# Reading a nanobody interface, substitution by substitution

The target is a fungal N-terminal domain-containing protein from Leotiomycetes, possibly a single domain of it: MAELGVAGSAVGIISLGIQACQGLMQYYGSWKDAPRDVAQMCKSVRNLEETLKVLKVTIKDKGVATQAETGVQNSIDACSVSIDELQGELIRVREVKGDSIWSKVHGQGRRLLYPFRESTLLKLKGIVAEIRENLSLAVDVLHL

The starting nanobody, numbered sequentially along its chain, is: EVQLVESGGGLVQAGGSLRLSCVASGINFKQLQRAWYRQPPGNERDWVATILLAGNLIADSVKGRFTVSRDNAKNTLYLQMNSLEPEDTATYYCWDYINEIWGQGTLVTVSS

All structures and changes in binding described here are computed predictions, and none has been measured.

## CDR2 and CDR3 on the target's helices

What does T50S do to the starting design, where the binder's T50, in CDR2, rests against the target's I91? The design ranks higher, so S50 is carried forward. Serine only grazes I91, and the binder shifts. Its L53 gains the target's I13, L16 and I83, while its Q33, W47 and L57 lose L16, E95 and G88, respectively. Removing a methyl group may let CDR2 settle into a better hydrophobic fit.

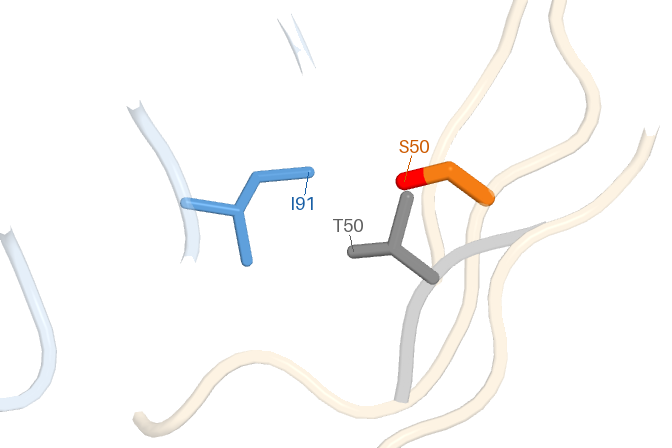
T50S beside the target's I91, with the old side chain gray, the new one orange and target residues blue. These views use one predicted model apiece and draw its polar contacts as dashes; a bond that most other predictions lack is treated as absent in the text.

The binder's Y97, in CDR3, lies against the target's L16 and Q87, and its backbone hydrogen-bonds to Q19. How does Y97K compare with the best design so far? It is predicted to bind far more weakly and is dropped. No reliable pose emerges, plausibly because a flexible, charged chain is a poor replacement for a broad ring beside leucine.

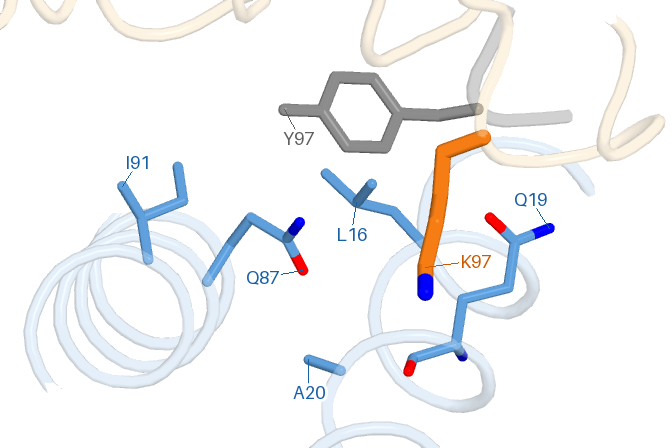
Y97K laid onto the earlier design's pose, with the target's L16, Q19, A20, Q87 and I91.

What follows from S50N, at the binder serine that just brushes the target's I91? Binding is predicted to diminish sharply, and S50 stays. The complex cannot be placed with confidence. Since serine outranks both threonine and asparagine, the likely lesson is that this position has little room.

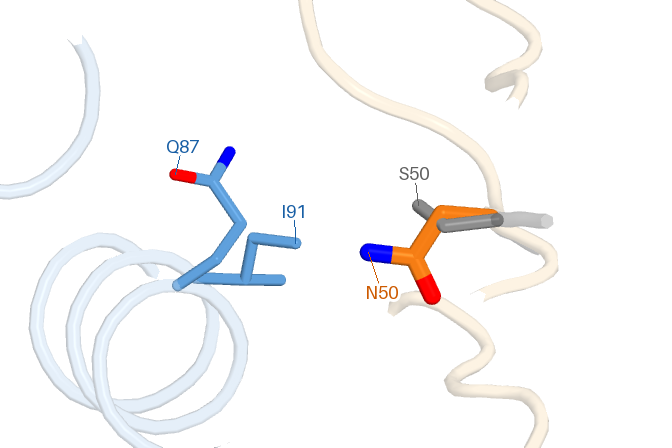
S50N near the target's Q87 and I91.

The binder's L52, in CDR2, now sits against the target's D84 and Q87. What is the effect of L52G? It is computed to be strongly unfavorable, so leucine remains. The variant has no dependable pose. Glycine removes the entire side chain and frees the backbone, so it may both leave a gap and loosen the loop.

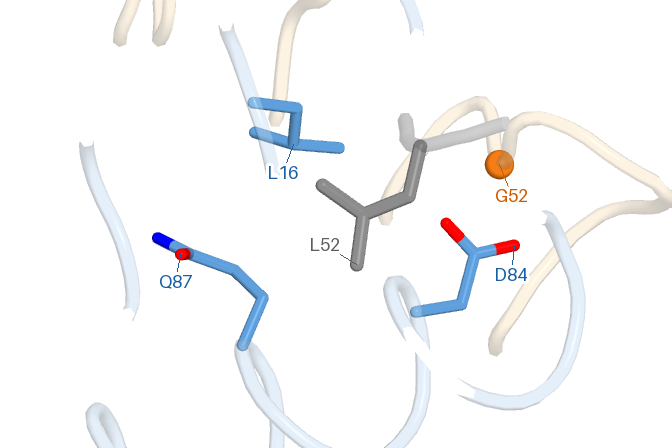
L52G with the target's L16, D84 and Q87.

Y97F removes the hydroxyl from the binder ring that meets the target's L16 and Q87. How does it fare? This design ranks lower and is set aside. Phenylalanine keeps those contacts and the backbone hydrogen bond to Q19, and the binder's Q33 regains L16. The contacts do not explain the loss, though the hydroxyl may suit the partly polar surroundings.

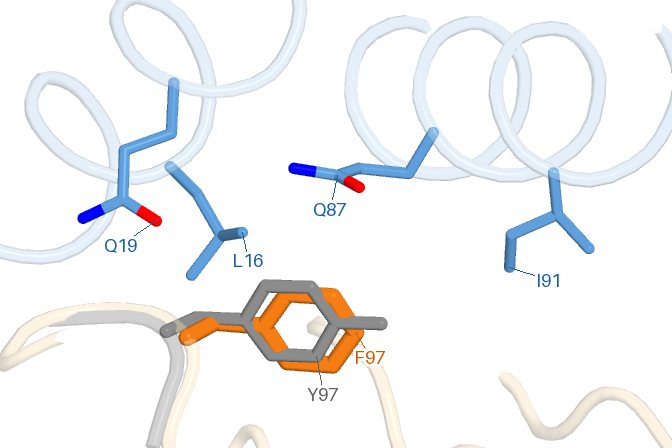
Y97F among the target's L16, Q19, Q87 and I91.

What about L52F+L53Q in CDR2? The binder's L52 touches the target's D84 and Q87, while L53 covers I13, L16, S80 and I83 and hydrogen-bonds to D84 through its backbone. The pair is predicted to be very harmful, and neither substitution is kept. No convincing pose is found. A ring at 52 could crowd the surface, or an amide at 53 could suit the hydrophobic patch poorly, but their effects cannot be separated.

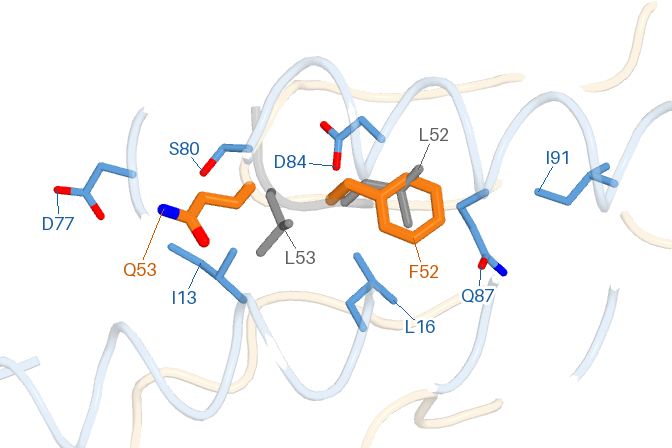
L52F+L53Q laid onto the earlier design's pose, with the target's I13, L16, D77, S80, D84, Q87 and I91.

## The CDR2 turn and the side of CDR3

How does L53I+A54K fare? The binder's L53 occupies that same patch, A54 touches the target's S80 and V81, and both backbones hydrogen-bond to D84. The design is predicted to bind more tightly and becomes the best design so far. I53 retains leucine's partners and also presses against D84, while K54 keeps S80 but gives up V81. Both backbone bonds survive, and the binder's I98 gains the target's S15. Isoleucine's shape or lysine's charge near an aspartate might help, but neither substitution can take the credit alone.

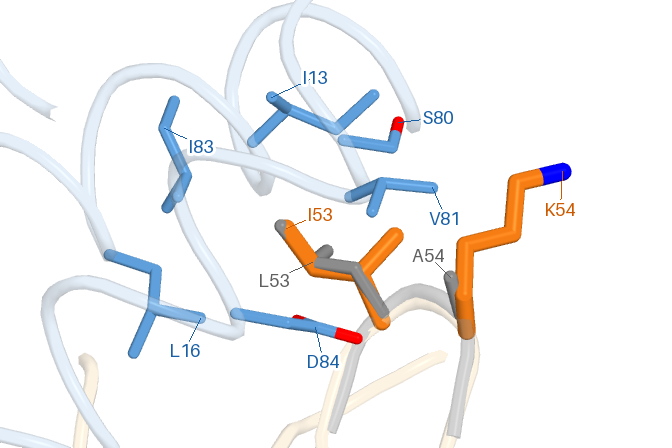
L53I+A54K with the target's I13, L16, S80, V81, I83 and D84.

E100K reverses the charge of a binder CDR3 residue that leans on the target's Q19. What happens? The design ranks far lower, and E100 is retained. The variant lacks a trustworthy pose. Contact with a neutral glutamine does not readily explain so large an effect, although glutamate may accept a hydrogen bond or help hold the loop's shape in a way lysine cannot.

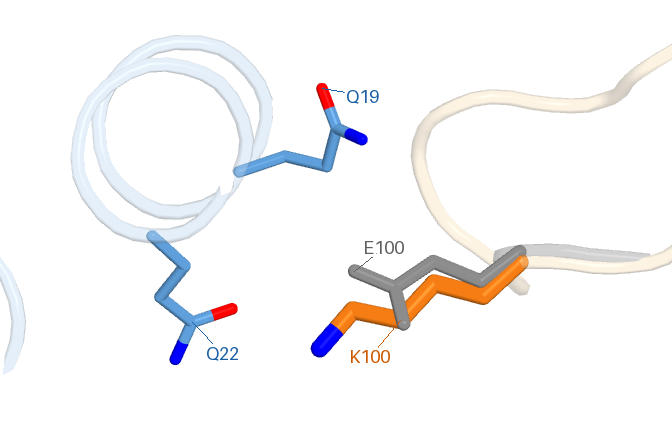
E100K laid onto the earlier design's pose, with the target's Q19 and Q22.

## CDR1 and position 97 around L16

What comes of Q33M, where the binder's CDR1 glutamine touches the target's L16? The substitution is predicted to be harmless but no help, and it is not adopted. Methionine keeps L16 and reaches G12, and the binder's K30 picks up the target's L4. The position seems to accept polar or nonpolar chains of similar length, and added contacts need not improve a design.

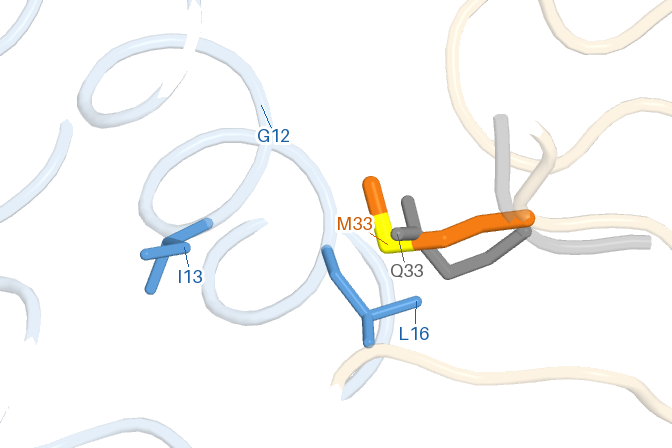
Q33M beside the target's G12, I13 and L16.

Y97H puts a different ring where the binder's tyrosine meets the target's L16 and Q87. How does it rank? It ranks far lower than the best design so far and is discarded. Its placement on the target is uncertain. Histidine is smaller and more polar, so it probably covers the leucine less well.

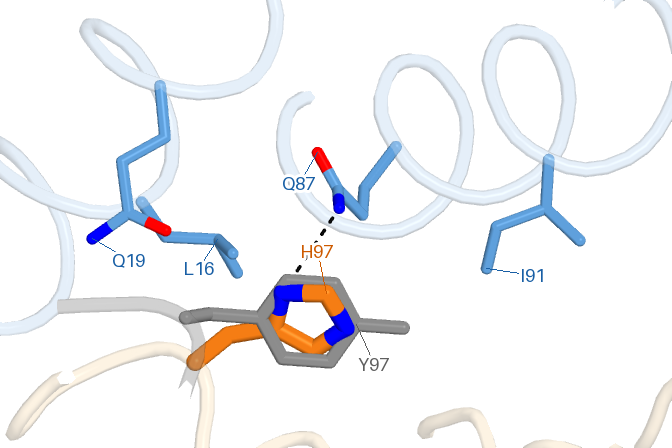
Y97H with the target's L16, Q19, Q87 and I91.

And what of Y97L, which puts an aliphatic side chain in place of the same binder ring against the target's L16 and Q87? Much weaker binding is predicted, so tyrosine stays. Leucine still touches L16 but loses Q87. Hydrophobicity alone appears insufficient, and the side chain may need a large ring to span both target residues.

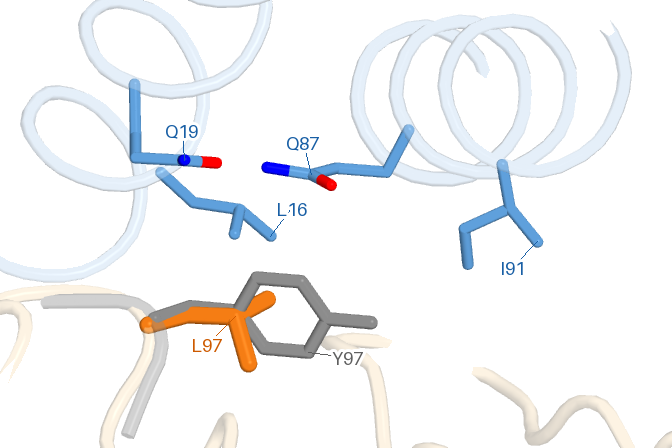
Y97L with the target's L16, Q19, Q87 and I91.

The binder's F29, in CDR1, contacts the target's G8 and V11. What does F29L change? The design ranks about level with the best design so far, which keeps F29. Leucine makes no lasting contact with the target, suggesting that the ring's contacts here contribute little.

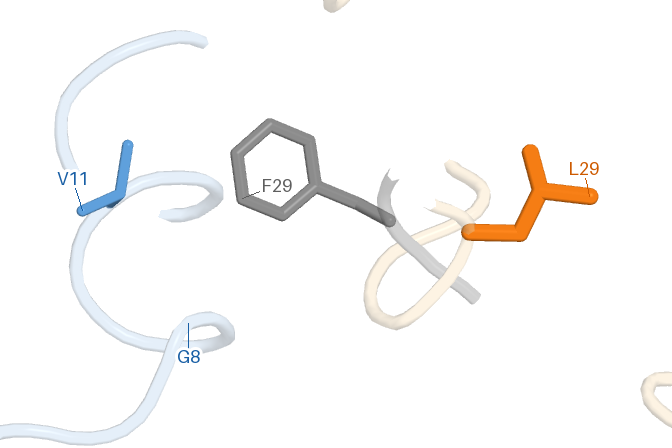
F29L near the target's G8 and V11.

How does L52F+Y97E turn out, given that the binder's L52 touches the target's D84 and Q87, and its Y97 touches L16 and Q87? The combination is computed to be highly unfavorable and is not kept. No pose can be assigned reliably. Glutamate beside L16 is a plausible cause, given the other results at 97, but L52F may also contribute and is not tested alone.

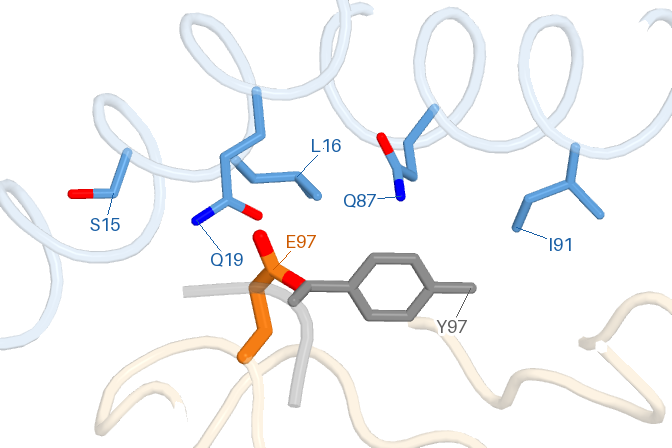
Y97E with the target's S15, L16, Q19, Q87 and I91.

## The surroundings of D84 and the CDR loops

The binder's G55, in CDR2, hydrogen-bonds to the target's D84 through its backbone. What results from G55K? It is predicted to boost binding, and K55 is carried forward. Lysine preserves the hydrogen bond and also lies against D84. The added contact and a positive charge near the acidic D84 and E85 could explain the gain, although no salt bridge is seen there.

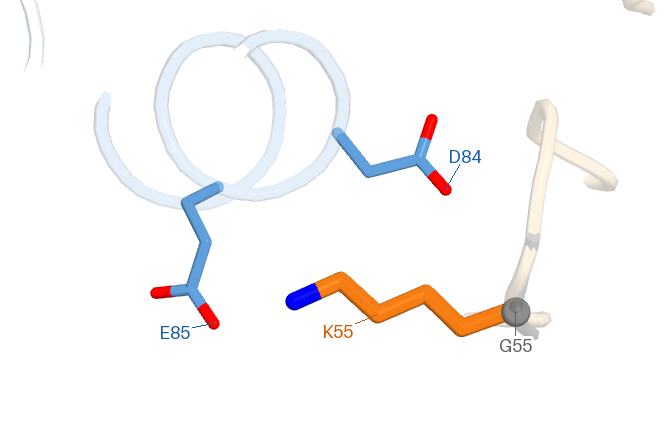
G55K beside the target's D84 and E85.

What does N28T do at a binder CDR1 position with no persistent target contact? Predicted binding is essentially unchanged, and N28 stays. Threonine does not engage the target either, so the position probably lies outside the working interface. Elsewhere, the binder's I98 loses the target's G12 without an evident cost.

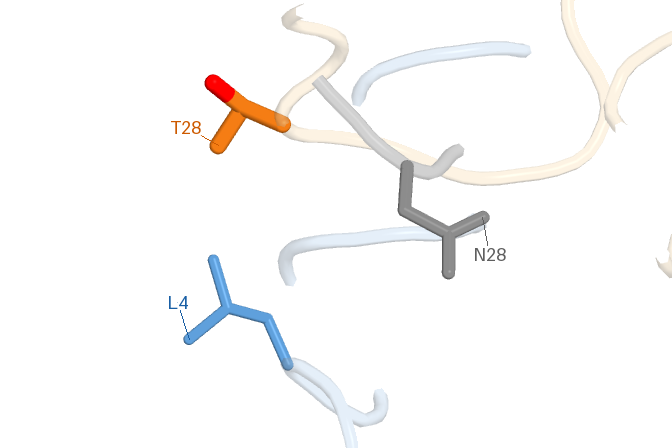
N28T, with the old binder laid onto the new pose and the target's L4 drawn.

With I53, K54 and K55 now in the binder, its Y97 still rests on the target's L16 and Q87. How does Y97K fare in this setting? It is again predicted to be very harmful, and Y97 remains. As before, no credible pose appears, which suggests that the revised CDR2 cannot make up for the missing ring.

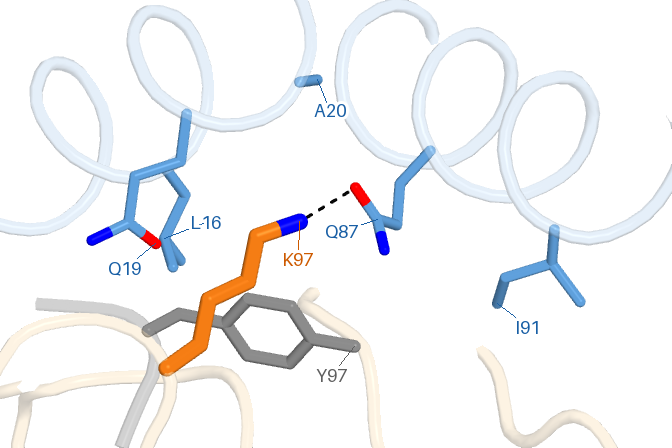
Y97K with the target's L16, Q19, A20, Q87 and I91.

The binder's K30, in CDR1, has no consistent partner on the target. What is the effect of K30G? It is computed to be neutral and is not taken up. Glycine likewise stays clear of the target, so neither the charge nor the length of this side chain seems to matter much.

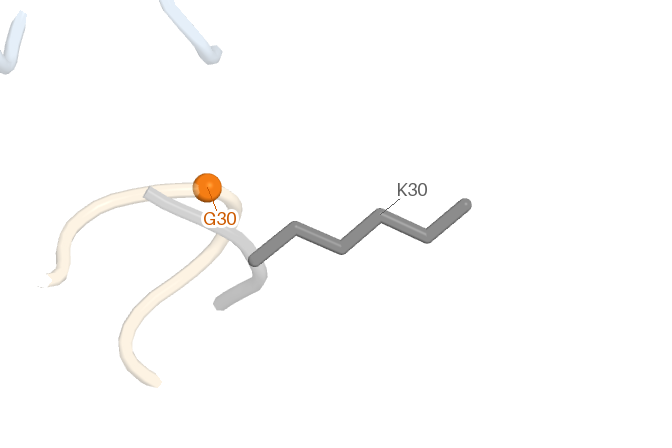
K30G, with no target residue close enough to be drawn.

## What this target wants from a binder

The best design overall carries T50S+L53I+A54K+G55K and ranks far higher than the start, with a moderately confident predicted interface. Its sequence is: EVQLVESGGGLVQAGGSLRLSCVASGINFKQLQRAWYRQPPGNERDWVASILIKKNLIADSVKGRFTVSRDNAKNTLYLQMNSLEPEDTATYYCWDYINEIWGQGTLVTVSS

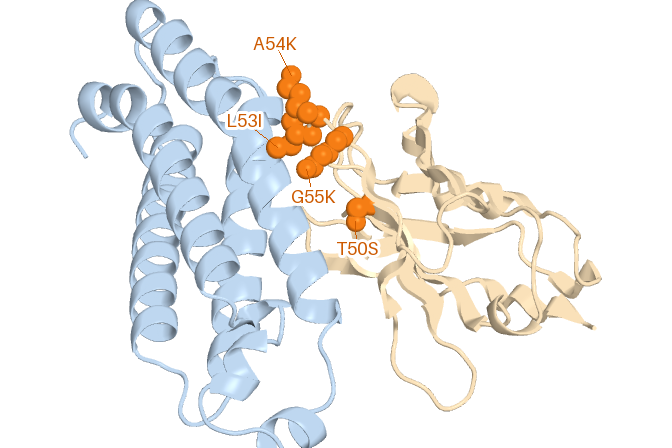
The whole final complex, with the target pale blue, the binder pale orange and the side chains that differ from the start as orange spheres.

The predictions favor a binder anchored by CDR2 and CDR3. In CDR2, they favor a small serine at 50, leucine at 52 against the target's D84 and Q87, and a branched hydrophobic residue at 53 over I13, L16 and I83. The backbone of binder positions 53 to 55 hydrogen-bonds to the target's D84. Lysine is favored at 55, while the lysine at 54 is supported only together with I53.

In CDR3, the predictions favor tyrosine at 97, spanning the target's L16 and Q87, and glutamate at 100 beside Q19. Even phenylalanine ranks lower at 97, and lysine, histidine and leucine rank far lower. The final model also places the binder's I98 against the target's G12 and S15, W47 against I91, and D46 in a salt bridge with the target's K97, but no substitution tests these contacts.

The changes to avoid, as predicted, are a bulkier residue at binder position 50, glycine at 52, loss of the tyrosine at 97, lysine at 100, and the pairs L52F+L53Q and L52F+Y97E. CDR1 positions 28, 29, 30 and 33 tolerate the substitutions tried, with no predicted gain from any of them.